Scientist: The target is a thiol-disulfide isomerase/thioredoxin from Halobacteria: MNGAFEKPHRLDTGDELDDLVADHDVVLVDFYTKGCTLCQSIEPVVGNVARATDATVAMLNPQTDLDLVEEYDIQSVPTLLLFEGGEPVARMASGFEGTESVVVFVTENSSAERR

The starting nanobody is: EVQLVESGGGVVQPGGSLRLSCAASGFTVGENVMYWYRQAAGIERELIASINPAGSTYYVDSVKGRFTISRDNSENTMYLQMNSLRAEDTGLYYCAKLGEIPIGPNPDSFRVRVVWGQGTLVTVSS

Predicted structure:
């Protein structure tokens, strides 16, 4: 039961994000939009992170809830936002990153560990 | 330049009707998800309706059956028909979209920000 990984969650609203970060210790959220080629390229990367770490991984298109853009100060897509204890603790918005780079980002900025 | 200009607000009695317009420039309304928000005094603005390129709509429960979002692509304009208005509908009404500006010569990634109109005031007097 413990130790099973979850595939990235597809979120549609800020309420769903609130629920997810309340239910899990460490959550990595991939903010994306349709038509964003780099967002598409990062999707398998965050899937790999879900398999390689004990962090919960989610994907969220802020076009479903524009309040999230201002709430979390999302200035570009893709943006990876890392939550611990229900609060943002780090972000990565520097362009394409491979799986190992994102795993290091997650494990160095939170209590999440490699599987 | 992406711009949104709302109009059609005014003073109306409870039970009355108003039609709001959102004239757009710098982009095509029919190719974007378009939103109506409202903000009552002292309260955070709230999403009340949206329409996507396919014509699918969303309404918050408090306005369902009373408000209708629509668009006219030939005029590049979105509308909000508001019927059976209540005092609780009083507020500043904004149209909005997610603005996406390509980073670099290929649109690999985007700067994003919400683009708001200036708002149009609706007052439902008791």
């Amino acid at each position: 039961m413990n130790g099973a990984f979850e595939k990235p969650h597809r979120l549609d609203t800020g309420d769903e994000l609130d629920d997810l970060v309340a239910d899990h210790d460490v959550v990595l959220v991939d903010f994306y939009t349709k038509g964003c080629t780099l967002c598409q390229s990062i999707e398998p990367v965050v899937g790999n992170v879900a398999r390689a770490t004990d962090a919960t991984v989610a994907m969220l298109n802020p076009q479903t809830d524009l309040d999230l853009v201002e709430e979390y100060d999302i200035q570009s897509v893709p943006t990876l936002l890392l939550f611990e204890g229900g609060e943002p603790v780090a972000r990565m918005a520097s362009g394409f990153e491979g799986t190992e780079s994102v795993v290091v980002f997650v494990t160095e900025n939170s209590s999440a560990e490699r599987r | 330049e992406v711009q949104l200009v709302e109009s059609g607000g005014g003073v109306v009695q409870p039970g009355g009707s108003l039609r709001l317009s959102c004239a757009a420039s710098g982009f095509t309304v029919g190719e974007n998800v378009m939103y109506w928000y409202r903000q009552a005094a002292g309260i955070e603005r709230e999403l009340i309706a949206s329409i996507n390129p396919a014509g699918s709509t969303y309404y918050v429960d408090s306005v369902k059956g009373r408000f209708t979002i629509s668009r006219d692509n030939s005029e590049n304009t979105m509308y909000l028909q508001m019927n059976s208005l209540r005092a609780e509908d009083t507020g500043l009404y904004y149209c909005a979209k997610l603005g996406e500006i390509p980073i670099g010569p290929n649109p690999d990634s985007f700067r994003v920000r919400v683009v708001w109109g200036q708002g149009t005031l609706v007052t439902v007097s008791s």

Colleague: All structures and binding changes here are computational predictions, not observations.

Scientist: What happens with E100→N, S109→M and R111→Y in the nanobody's CDR3?

Colleague: Predicted affinity decreases sharply, so the starting design remains the parent sequence. There, E100 hydrogen-bonds to target T33, S109 rests against target L38, and R111 grazes target Q75 and S76. The variant has no reliable pose, and no single substitution can be blamed.

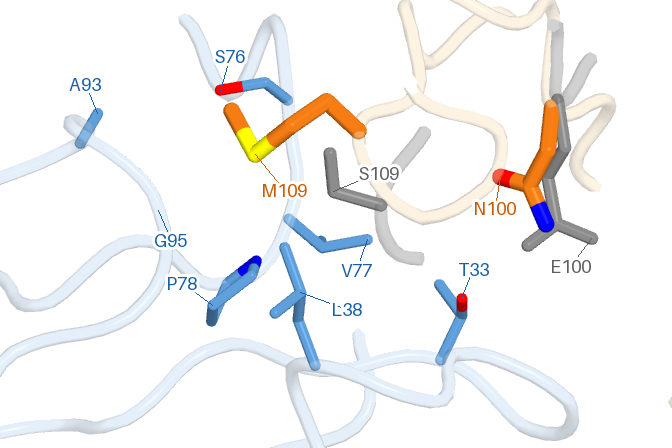
S109→M and E100→N are shown with old side chains gray, new ones orange, and target residues, including T33 and L38, blue. Throughout, dashed lines are the polar contacts of just the one model drawn; the description keeps to bonds found in a majority of the models.

Scientist: And V33→I, in CDR1?

Colleague: It comes out ahead in the prediction and becomes the parent sequence. Valine only just reaches target Q63, whereas isoleucine packs against it. The extra carbon probably closes a small gap.

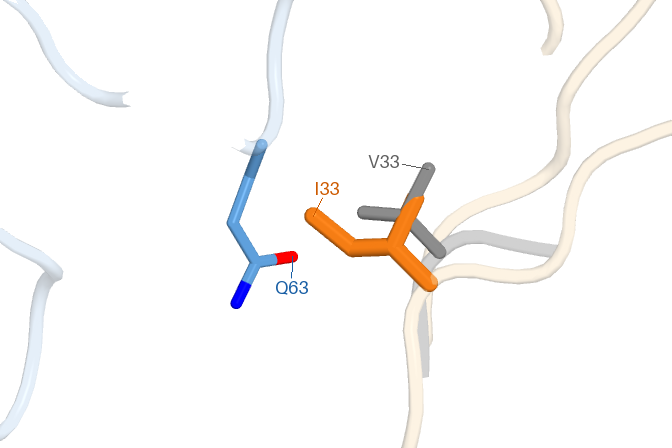
V33→I is shown beside target Q63.

Scientist: What about E31→D in CDR1, with N106→G and D108→E in CDR3?

Colleague: They are predicted to be tolerated, without gain, and are not kept. Positions 31 and 106 make no lasting contact before or after. E108 loses aspartate's packing against target T37 and L38 but retains the backbone hydrogen bonds to them, which need no particular side chain.

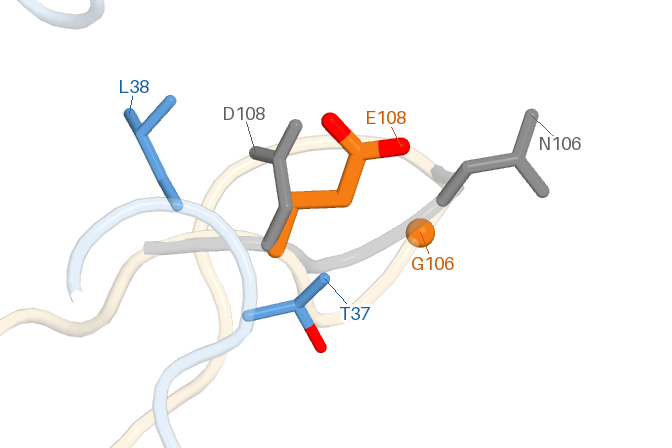
D108→E and N106→G appear with target T37 and L38.

Scientist: How does F110→L in CDR3 fare?

Colleague: It is about level by the score, so F110 stays. Leucine preserves the packing against target C36 and V77 and the backbone bond to V77, suggesting that an aromatic ring is unnecessary. Nearby, binder D108 loses its backbone bond to target T37.

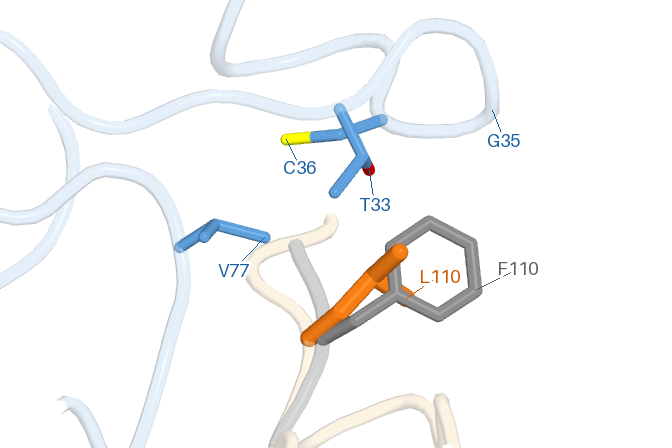
F110→L is drawn among target T33, G35, C36 and V77.

Scientist: Suppose CDR3 takes F110→T, R111→Y and V112→N.

Colleague: The calculation strongly disfavors that variant, and it is dropped. In the parent sequence, F110 and V112 pair with the backbone of target V77 and Q75, and V112 lies along target I74 through V77. R111 is peripheral. Polar replacements may suit this largely nonpolar patch poorly, but the new pose is too uncertain to tell.

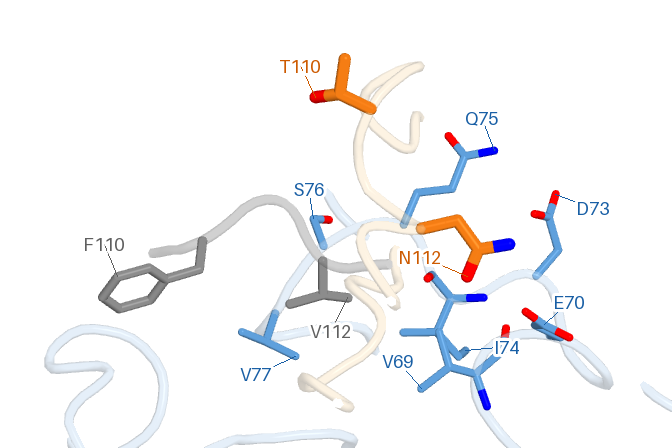
V112→N and F110→T are overlaid on the parent's pose, near target I74 through V77.

Scientist: What does V114→I do, further along CDR3?

Colleague: Predicted affinity hardly moves, and the parent sequence stands. Either side chain sits against L66, V69 and E70 on a target helix. Binder I33 gains packing with target T64 and binder Y37 a hydrogen bond to target D67, while binder W116 loses its bond to target E70. These shifts may cancel.

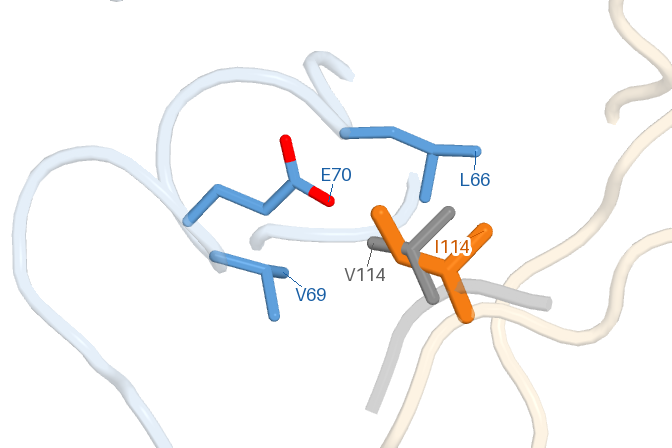
V114→I is shown with target L66, V69 and E70.

Scientist: And R111→Q by itself?

Colleague: It is neutral in the prediction and is not adopted. Both residues merely brush target Q75 and S76, so the positive charge seems to contribute little.

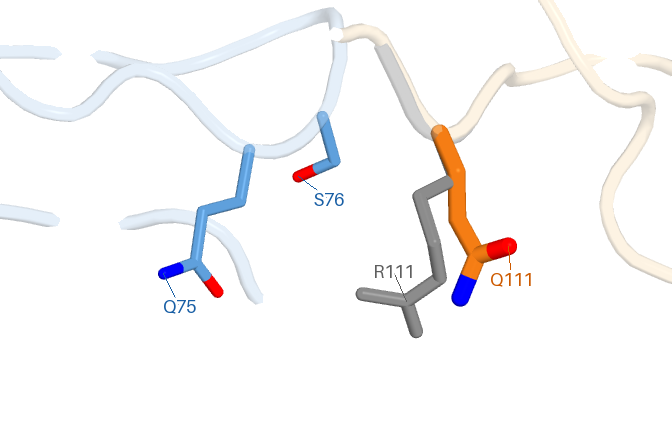
R111→Q appears beside target Q75 and S76.

Scientist: How about I103→T, S109→D and F110→V, all in CDR3?

Colleague: That variant is inferior by the score and is set aside. Position 103 loses a faint contact with target S76, and D109 only skims target L38 and V77, where serine packs against L38. V110 keeps phenylalanine's contacts, but binder D108 loses its backbone bonds to target T37 and L38. This stretch may sit less snugly, though the responsible substitution is unclear.

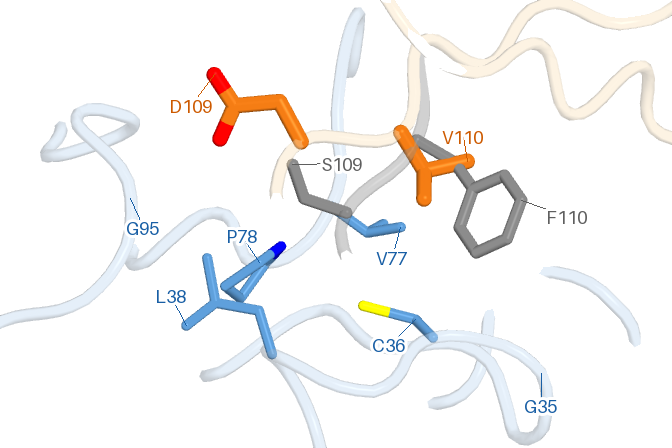
F110→V and S109→D are drawn near target C36, L38 and V77.

Scientist: What comes of S109→G together with V114→I?

Colleague: Predicted affinity increases, and both enter the parent sequence. Glycine trades serine's packing against target L38 for light contact with target C36, L38, V77 and P78, while I114 keeps valine's partners. Binder Y35 gains hydrogen bonds to the backbone of target T64 and D65, and binder I33 reaches T64, although the bonds from binder D108 to target T37 and binder W116 to target E70 disappear. Since V114→I alone is neutral, glycine probably matters, perhaps by letting the loop settle closer, but the pair may act together.

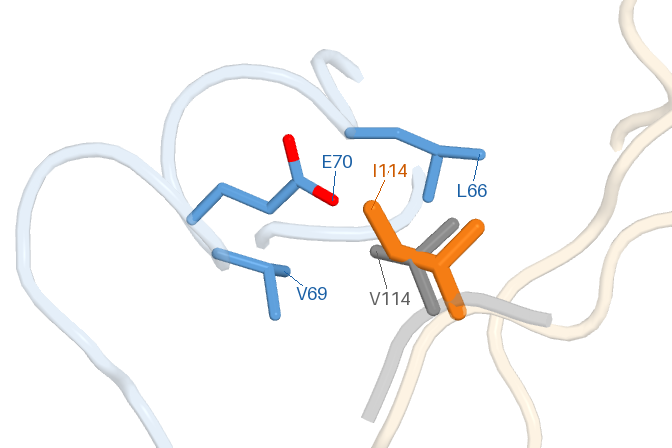
V114→I is pictured against target L66, V69 and E70.

Scientist: What of E100→L, P107→V and D108→E in CDR3?

Colleague: The calculation finds little difference, so none is retained. L100 still packs against target T33, but its nonpolar side chain cannot make glutamate's hydrogen bonds to target T33 and Q63. V107 adds glancing contacts with target G35 and T37, and position 108 still just grazes target L38. Those glutamate bonds appear dispensable here.

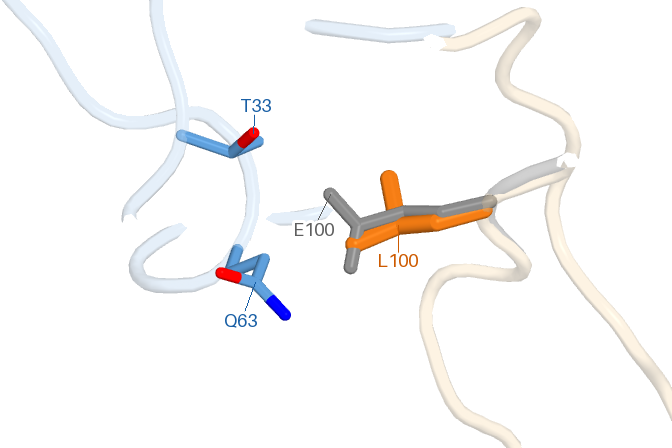
E100→L is shown with target T33 and Q63.

Scientist: And Y35→L in CDR1, with D108→K and G109→V?

Colleague: Together they are predicted to be very damaging, and are discarded. No dependable pose emerges. Leucine lacks the hydroxyl with which Y35, lying against target L66, bonds to the backbone of target Q63, T64 and D65. Valine might also crowd the loop where D108 and G109 lightly meet target L38, but the effects cannot be separated.

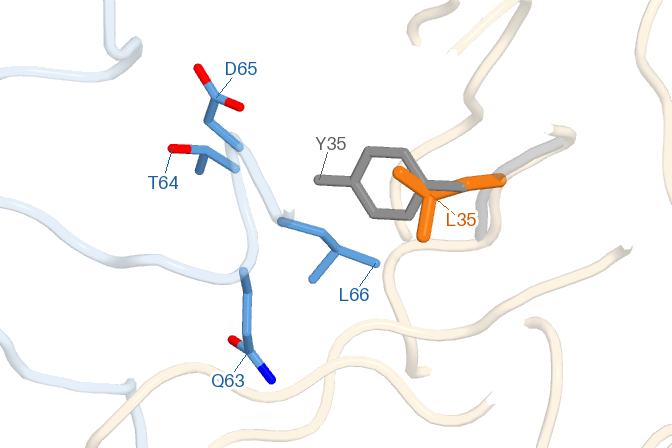
Y35→L is superimposed on the parent's pose beside target Q63 through L66.

Scientist: Where do E100→L, D108→L and V112→H land?

Colleague: Far behind in the prediction, leaving the parent sequence unchanged. Their contacts cannot be modelled reliably. E100→L is tolerated in an earlier combination and D108 only brushes target L38, so suspicion falls on position 112, without proof. Bulkier, more polar histidine may not fit valine's place along target I74 through V77.

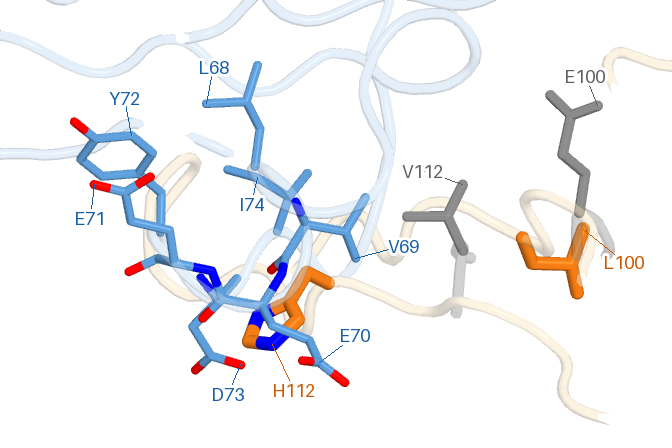
V112→H and E100→L are overlaid on the parent's pose, with target L68 through I74.

Scientist: What about G109→Q alone?

Colleague: Predicted affinity decreases, so glycine stays. Glutamine replaces glycine's light contacts with packing against target L38 and a hydrogen bond to the backbone of target A93, while binder Y37 loses its packing against target D67. The local gains do not explain the result; accommodating a long side chain may shift the nanobody unfavorably.

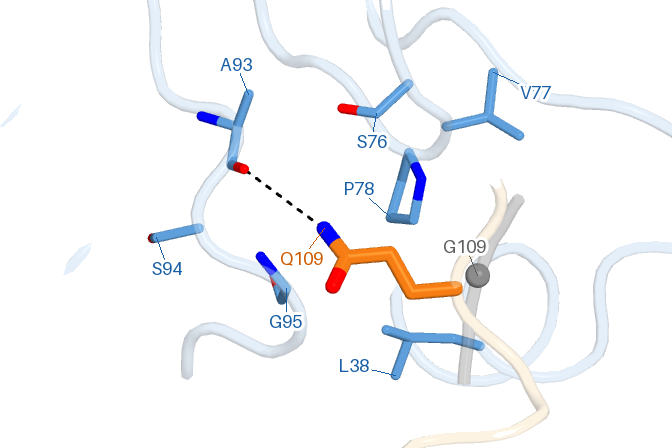
G109→Q appears among target residues including L38, V77, P78 and A93.

Scientist: How does A54→E in CDR2 fare with D108→E and F110→L?

Colleague: The combination is favored by the calculation and becomes the parent sequence. Position 54 has no stable contact either way, and L110 keeps phenylalanine's partners. E108 goes from a marginal contact to backbone hydrogen bonds with target T37 and L38, and binder P107 settles against target T37, L38 and S41. Binder I33 and Y35 give up their contacts with target T64, and Y35 its bond to target D65. Better seating of CDR3 may outweigh those losses, but no single substitution earns the credit.

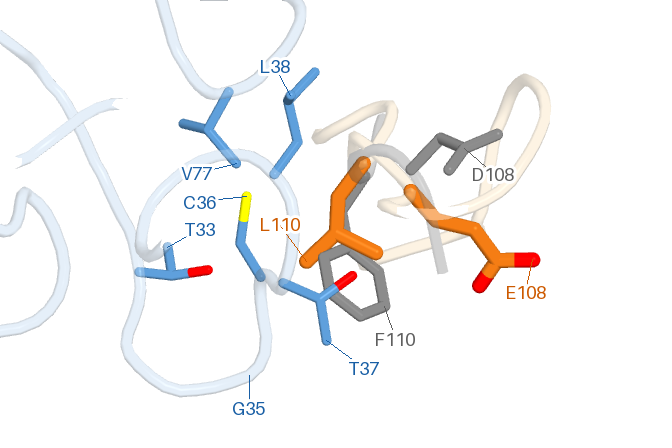
F110→L and D108→E are drawn near target C36, T37, L38 and V77.

Scientist: And G99→D, E100→K and P107→G in CDR3?

Colleague: That variant is superior by the score and is kept. Position 99 remains without a steady partner. K100 still lies against target T33 but hydrogen-bonds to the backbone of target K34 instead. G107 sheds proline's packing, and binder E108 loses its bonds to target T37. Meanwhile, binder Y35 packs against target Q63, and binder Y37 exchanges its bond to target D67 for bonds to target D65 and the L66 backbone. The gain may come from this rearrangement, though its cause is not isolated.

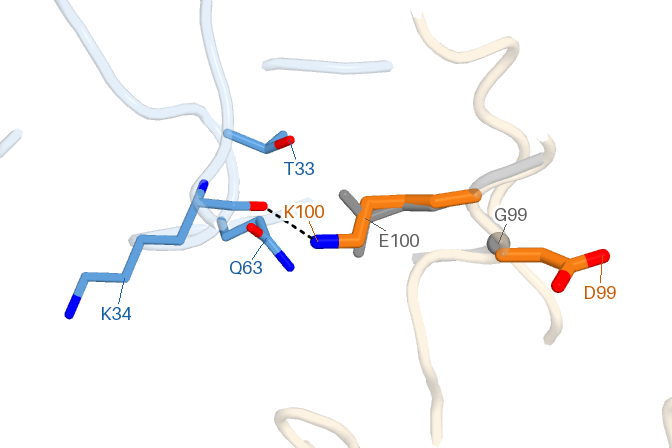
E100→K and G99→D are shown with target T33, K34 and Q63.

Scientist: Which design is best overall?

Colleague: That one, which is far ahead of the start in the prediction and has a confidently modelled interface. It carries V33→I, A54→E, G99→D, E100→K, P107→G, D108→E, S109→G, F110→L and V114→I: EVQLVESGGGVVQPGGSLRLSCAASGFTVGENIMYWYRQAAGIERELIASINPEGSTYYVDSVKGRFTISRDNSENTMYLQMNSLRAEDTGLYYCAKLDKIPIGPNGEGLRVRIVWGQGTLVTVSS

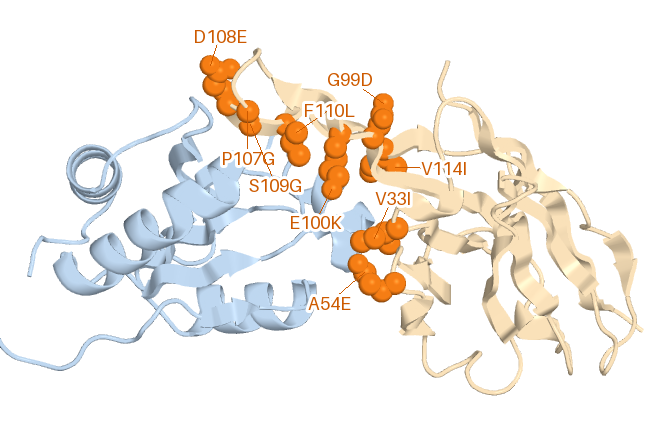
The whole complex shows the target in pale blue and the nanobody in pale orange, with substituted side chains as orange spheres.

Scientist: So what does this target want from a binder?

Colleague: The predictions favor a CDR3 that pairs with the backbone of target Q75 and V77 and presents nonpolar side chains: leucine or phenylalanine at 110, against target C36 and V77, and valine at 112. Glycine is preferred at 109. Binder positions 100, 108 and 111 accept some variation.

Along target Q63 through E70, they favor hydrophobic packing from binder I33, L98 and isoleucine or valine at 114. Binder Y35 and Y37 supply rings against target L66 and hydroxyls for hydrogen bonds. In the framework, L47 meets target D65 and R45 forms a salt bridge with target E70, though no variant tests either.

The calculation argues against glutamine at 109, and possibly other large residues there. Polar replacements at 110 or 112 and loss of Y35 also look worth avoiding, although that evidence comes only from combined substitutions.